Side-chain replacements in a nanobody against a fungal SCP domain

The surface this nanobody covered had three parts: a strand rich in aromatic residues, the loop that follows it, and one face of a helix. It belonged to an SCP domain-containing protein from Sordariomycetes, and the sequence used may be just one domain of that protein. Nothing here was measured: the structures were modelled, and each change in binding reflects how a prediction model judged that variant's interface.

Target sequence: MTPDQQKGLQVQNDGRKGKNLKPLEWDQKLCQEAQKWADHLAKDVGHMEHSKGDQRPNQGENLFWGWAQPGPYKDPYANAAHSWMNEASKYHGEKIGEGNFADFGHYTQCMWHSTTKVGMASATDKKGGVFVVGRYSPPGNWSGQKPY

Starting nanobody sequence: QVQLVESGGGSVQAGGSLRLSCAASGKTFSIFAMGWFRQAPGKEREGVAALIKVTGDTYYADSVKGRFTVSLDNAKNTVYLQMNSLKPEDTALYYCAAITGGSVNLFGPRSYEYWGQGTQVTVSA

Co-folded model of the target and the binder:
Amino acid sequence: MTPDQQKGLQVQNDGRKGKNLKPLEWDQKLCQEAQKWADHLAKDVGHMEHSKGDQRPNQGENLFWGWAQPGPYKDPYANAAHSWMNEASKYHGEKIGEGNFADFGHYTQCMWHSTTKVGMASATDKKGGVFVVGRYSPPGNWSGQKPY
Amino acid sequence: QVQLVESGGGSVQAGGSLRLSCAASGKTFSIFAMGWFRQAPGKEREGVAALIKVTGDTYYADSVKGRFTVSLDNAKNTVYLQMNSLKPEDTALYYCAAITGGSVNLFGPRSYEYWGQGTQVTVSA
């Protein structure tokens, strides 16, 4: 793990500790899968687009895109994780499928009680923006359930 | 939910300095990033500077780099824009803006959820 990847993991695990959840373990296979999707977004798509279920069997997925000019978007793993966890402010205990999922769905995946592993990867697009992909196993965000 | 109030605008001669303030209130713990934007008459709103709250990372448009500095006082939930070596081209209505999360173009107005009312900066030759 790079220092920034380590911060990205720690941001999520600090949140999980606050809800008495076991920490996520960094998984190299999930990182490799996340890298494939990040590269695809940066090279072929040019905007955020979730992979389909058959492109990530038995995995959850969080996406982030950051861009600033001039210069590179700094600390992409830490900042992606912070952006996902900041959705805690919009989560009020809804079951998945209730409320506005777009407001809190990244947070609930990070905080999913039965998820044990995470991998993250990033890729820089032609504009200089950075895609960050998080892959989670077992997947969270099951309809009708809560993250904790 | 988040309210933003700018202050510190005014008139100054070229070469002068001003410091803008943006006080945030409400659910300020939810703020991910804050930005300063400006809009001159007949022009589109453009990003000037941005700051990511938790990491302290700062970003500047090329037109203001080296002259403007963005900073945050966490205790007061206030972001500042120190503007030095002001030019007539800096004349504009200056806005503070905030995002709580999501994918972020730090200089794209469409990324920002909350906006202040603006404060006028006028720089005379």

Residues are numbered sequentially along each chain, not by an antibody scheme. In the starting model, the nanobody's CDR3 ran along the target strand F64 to W67, CDR2 lay against the loop around Y73 and K74, and all three CDRs reached the helix bearing N79, H82, S83 and N86. Each variant was built on the best design so far, called the template, and compared with it.

1. F32L in CDR1 and G102W in CDR3 together reduced predicted binding sharply. In the template, the F32 ring rested on the target's N79, H82 and S83, and the backbone of G102 hydrogen-bonded to S83. The variant could not be placed reliably on the target, so its contacts were unknown. Leucine may have covered the helix less well, or tryptophan may have found no room, but the two effects could not be separated. The starting design remained the template.

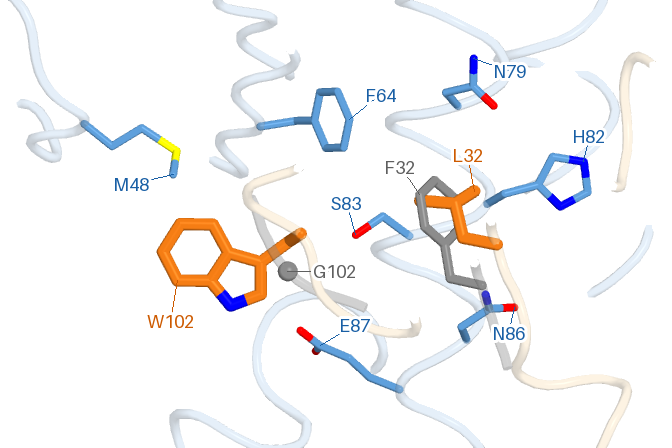
F32L and G102W near the target's N79, H82, S83 and N86, with old side chains in gray, new ones in orange and target residues in blue. Throughout, dashed lines are the polar contacts of just the one model drawn; only those that persist from model to model count as bonds in the text.

2. With S30I in CDR1 and V54A in CDR2, predicted binding improved. Position 30 kept its backbone hydrogen bond to the target's N86, and the larger, nonpolar isoleucine added a contact with S89. Alanine at 54 still touched the target's H82, as valine had. The extra packing was a plausible source of the gain, although neither replacement was tried alone. Both were carried into the new template.

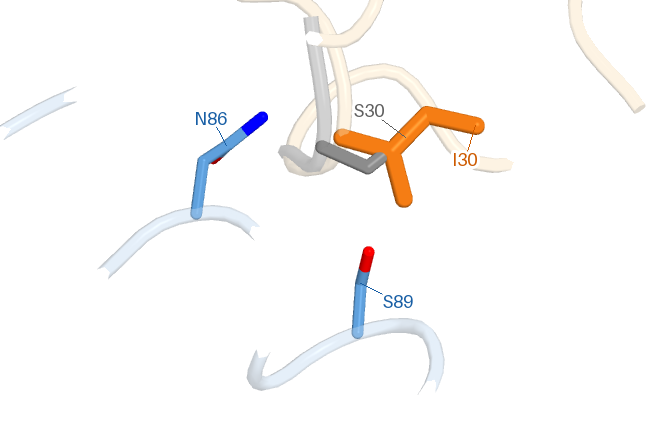
S30I beside the target's N86 and S89.

3. The pair F32H and N105W, in CDR1 and CDR3, was predicted to be very harmful. Tryptophan at 105 touched the target's W65 as well as W67, where asparagine had touched only W67. However, the smaller, more polar histidine at 32 kept only S83 of phenylalanine's three partners. The nanobody's T100 and G102 also lost their backbone hydrogen bonds to the helix, and I30 left S89. A looser hold on the helix seemed to outweigh the new aromatic contact, whichever replacement caused it, and the template was kept.

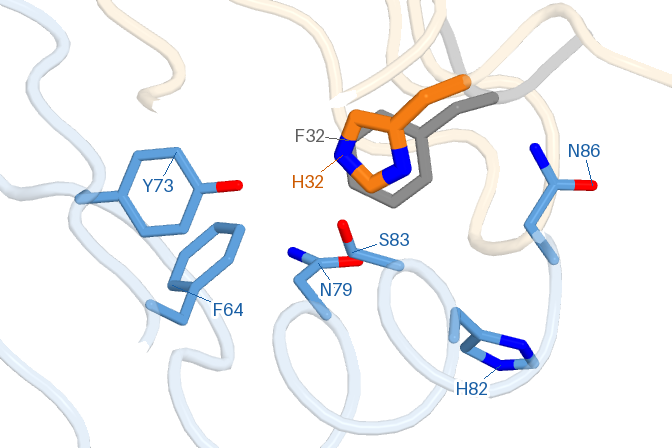
F32H near the target's N79, H82 and S83.

4. N105I alone, in CDR3, caused a large drop in predicted binding and was discarded. Asparagine had lain against the target's W67, and the variant gave no dependable model of the complex. A nonpolar residue might seem a natural partner for tryptophan, but isoleucine branches close to the backbone and lacks asparagine's polar amide. Either difference could have disturbed the shape of CDR3.

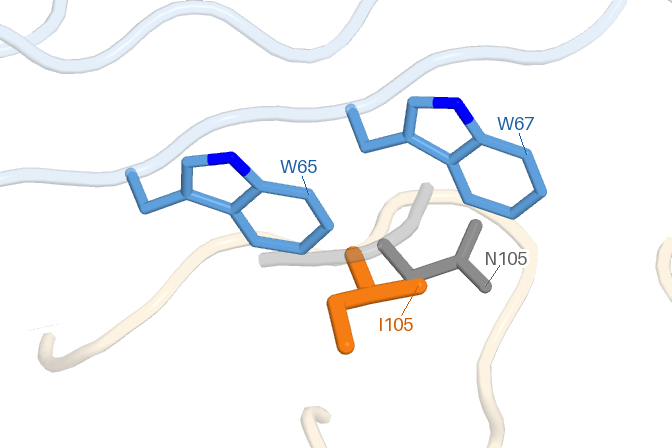
N105I next to the target's W65 and W67.

5. Combining D57Y in CDR2 with L106W in CDR3 greatly reduced predicted binding. D57 had hydrogen-bonded to the target's N79 and touched K74 and D75, despite sharing the negative charge of D75. L106 had paired its backbone with W67 and fitted its side chain against A68 and Y73. The variant's position on the target was uncertain. One or both large rings may have crowded an occupied site, offsetting any relief from charge repulsion, and neither was retained.

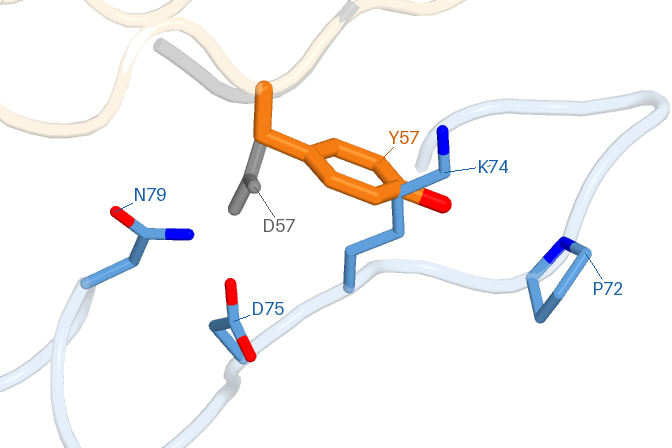
D57Y, with the variant laid onto the earlier design's pose, near the target's K74, D75 and N79.

6. The single CDR3 replacement S103D was predicted to be strongly harmful. Serine had touched the target's M48 and W65 and hydrogen-bonded to the W65 backbone, whereas aspartate kept only the packing on W65. Nearby, the nanobody's G102, V104 and L106 lost contacts with S83, Y73 and A68, respectively. A serine hydroxyl can donate a hydrogen bond, but a charged aspartate cannot, and its charge is costly to bury among nonpolar groups. That mismatch probably unsettled the loop, so serine stayed.

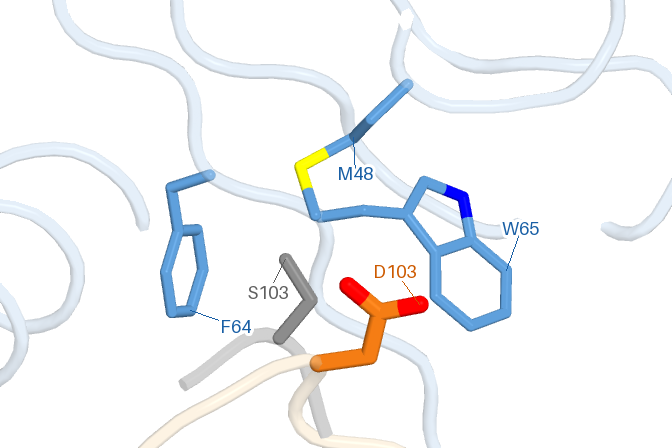
S103D among the target's M48, F64 and W65.

7. Predicted binding also fell steeply with S103I and V104M, neighbours in CDR3. Isoleucine touched the target's W65 but lost serine's hydrogen bond and its contact with M48. Methionine packed on F64 where valine had packed on Y73, and kept only the W67 half of valine's backbone pairing with W65 and W67. The bond from the nanobody's G102 to S83 disappeared too. The added bulk appeared to pry CDR3 partly off the strand, and the pair was dropped.

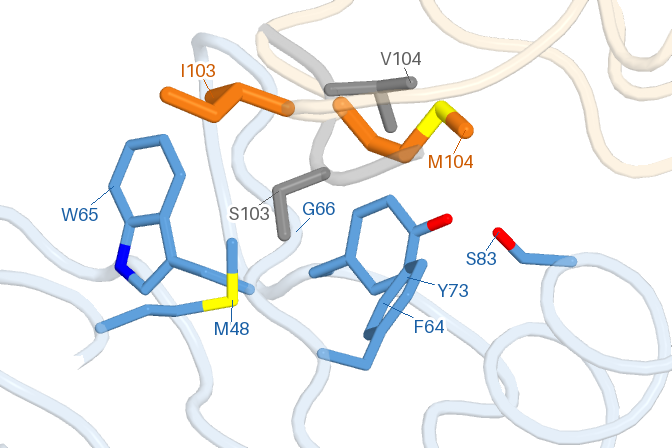
S103I and V104M near the target's M48, F64, W65 and Y73.

8. M34V in CDR1 and G56R in CDR2 improved predicted binding. Neither position touched the target consistently before or after, and the nanobody's V104 actually lost its contact with Y73, so the contacts did not explain the gain. Position 34 usually points into a nanobody's core and could have influenced how the loops sat, but that was only a possibility. Both replacements entered the template.

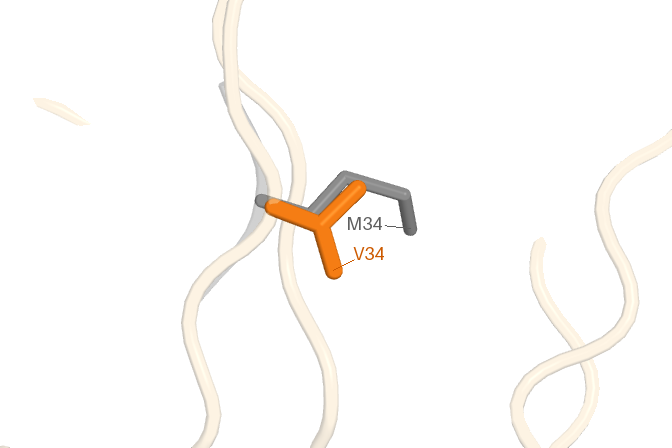
M34V, with no target residue close enough to be drawn.

9. I99T, near the start of CDR3, left predicted binding essentially unchanged. Neither isoleucine nor the smaller, polar threonine made a lasting contact with the target, which probably explained the tolerance. With no clear gain, the template kept isoleucine.

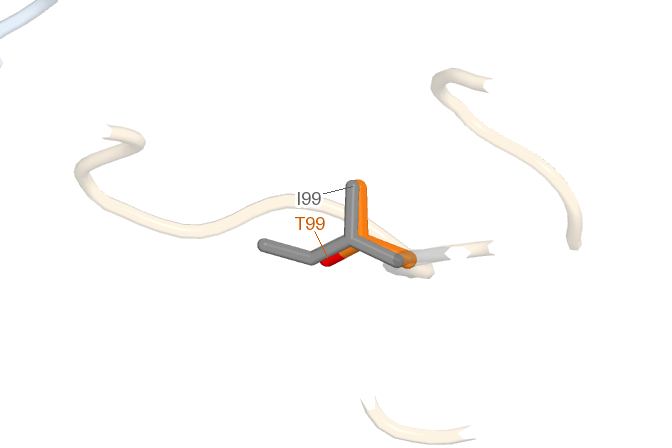
I99T, which has no target residue near enough to show.

10. T55Y in CDR2 together with S103W in CDR3 was predicted to be severely harmful. Both original residues were small and carried hydroxyls: T55 hydrogen-bonded to the target's N79, and S103 to the backbone of W65. No trustworthy complex emerged for the variant. Large rings were unlikely to reproduce such short-range bonds, though the damage could not be assigned to either site. The template did not change.

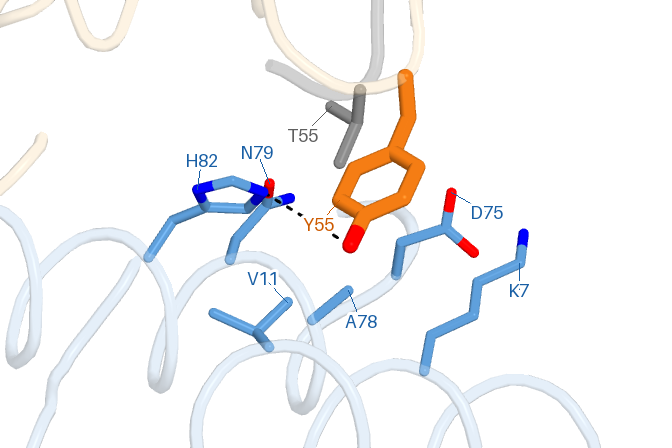
T55Y near the target's A78, N79 and H82.

11. Introducing G101P into CDR3 reduced predicted binding by a wide margin. Glycine had only grazed the target's S83, while proline packed on both S83 and N86. However, the nanobody's neighbouring T100 lost its backbone hydrogen bond to N86. Proline restricts the backbone angles that glycine leaves free, and it probably bent the loop out of its bonding geometry. Glycine was retained.

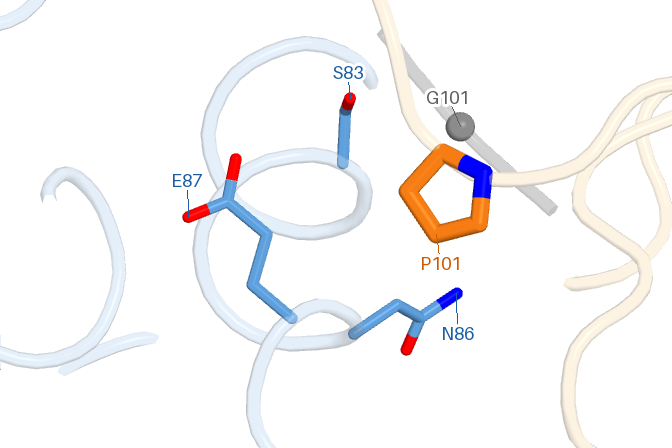
G101P beside the target's S83, N86 and E87.

12. L106P, further along CDR3, lowered predicted binding markedly. Proline still touched the target's A68, but lost leucine's packing on Y73 and its backbone hydrogen bonding with W67. The framework residue D62 also came away from the target's P70. Proline has no backbone NH to donate and a shorter reach than leucine, which could account for both local losses. The template kept L106.

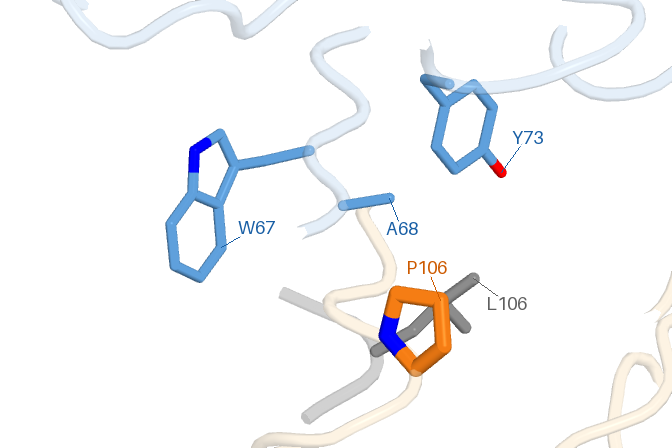
L106P near the target's W67, A68 and Y73.

13. A variant carrying S103W and V104W in CDR3 had greatly reduced predicted binding. In the template these two residues supplied hydrogen bonds to the backbone of the target's W65 and W67, while the variant could not be docked with any certainty. Backbone pairing requires a close approach, which two adjacent tryptophans probably blocked, even against so aromatic a surface. Neither was carried forward.

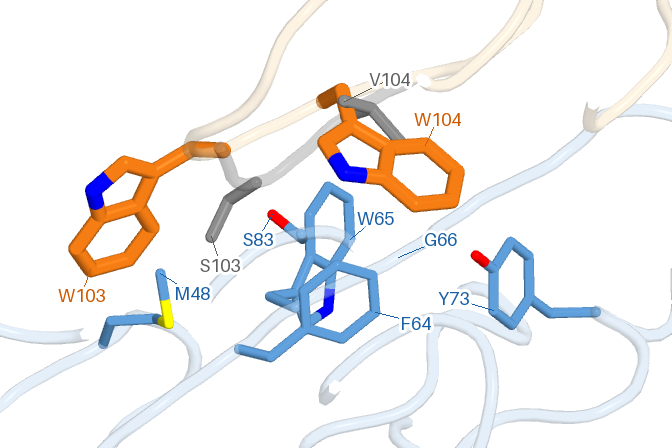
S103W and V104W near the target's M48, F64, W65 and Y73.

14. D57T in CDR2 and T100Y in CDR3 were jointly predicted to be very harmful. Threonine removed the like-charge pairing with the target's D75 and hydrogen-bonded to it instead, still touching K74, but gave up aspartate's bond to N79. Tyrosine at 100 preserved the backbone bond to N86 and added packing on K90. The lost N79 bond was one candidate cause, although these mixed changes did not clearly explain so large a fall. The template stood.

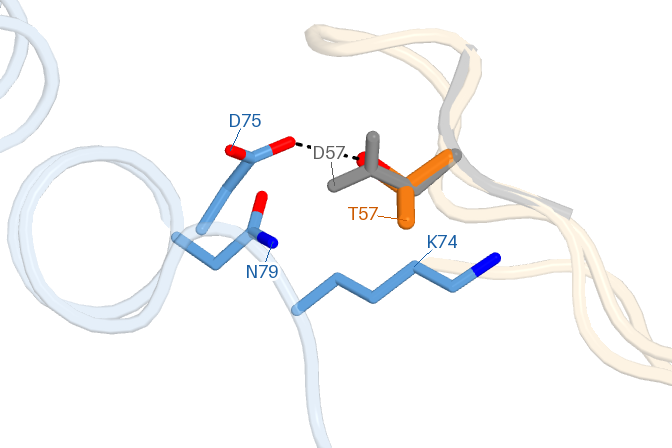
D57T among the target's K74, D75 and N79.

15. V104G on its own, in CDR3, was predicted to be helpful and gave the new template. Glycine kept the backbone pairing with both W65 and W67 of the target. Around it, the nanobody's S103 gained packing on F64 and F107 on A68, G101 took over from G102 in hydrogen-bonding to S83, and I30 lost its contact with S89. Position 104 seemed to work through its backbone, and removing the side chain may have let the loop settle closer. This fitted the poor predictions for the pairs containing methionine or tryptophan there.

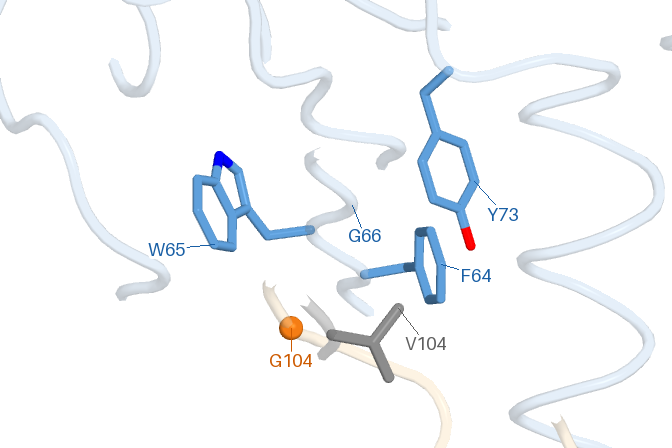
V104G beside the target's F64, W65, G66 and Y73.

16. T55Q and Y59Q, both in CDR2, reduced predicted binding substantially. The longer glutamine at 55 left the target's N79, touching A78 and H82 and hydrogen-bonding to H82. Glutamine at 59 still touched A68 and K74, but lost tyrosine's packing on Y73, and its hydrogen bond moved from the backbone of K74 to that of P72. The nanobody's I30 regained S89. The new contacts were apparently poor substitutes for the old, and neither replacement was kept.

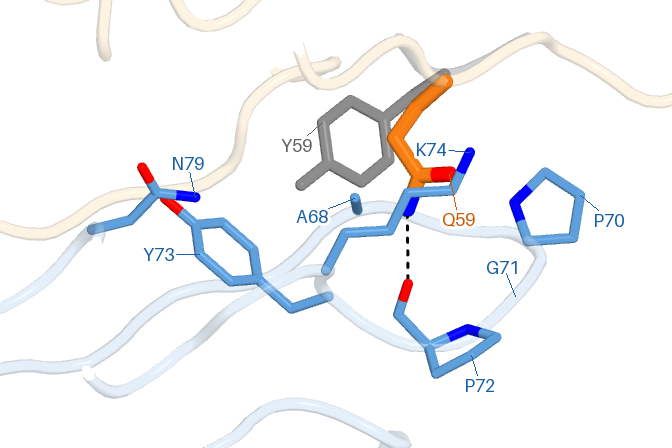
Y59Q near the target's A68, P72, Y73 and K74.

The best design overall was variant 15, which carried S30I, M34V, V54A, G56R and V104G. Its predicted binding was greatly improved over the start, and its interface was modelled with confidence.

Final nanobody sequence: QVQLVESGGGSVQAGGSLRLSCAASGKTFIIFAVGWFRQAPGKEREGVAALIKATRDTYYADSVKGRFTVSLDNAKNTVYLQMNSLKPEDTALYYCAAITGGSGNLFGPRSYEYWGQGTQVTVSA

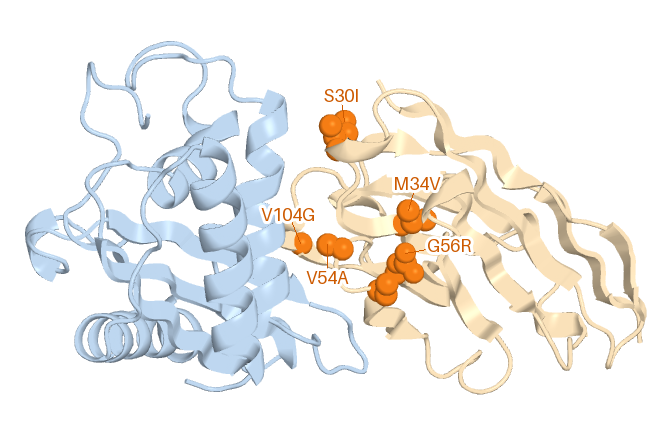
The whole final complex, with the target in pale blue, the nanobody in pale orange and the side chains that differ from the start as orange spheres.

Along the target strand, the predictions favored a CDR3 that could pair closely with the backbone of W65 and W67. That meant a small hydroxyl side chain at nanobody position 103, glycine at 104, asparagine rather than isoleucine at 105, and leucine at 106 to pair with W67 while packing on A68 and Y73. On the target helix, they favored backbone hydrogen bonds from positions 30 and 100 to N86, and from a flexible glycine at 101 to S83.

The best model also kept the nanobody's F32 ring across N79, H82 and S83, the short polar T55 and D57 bonded to N79, and the aromatic Y59 against A68, Y73 and K74, although these four were only ever replaced in pairs. The predictions argued against proline at 101 or 106, a negative charge at 103, bulk at 103 and 104, and giving up established hydrogen bonds for extra packing.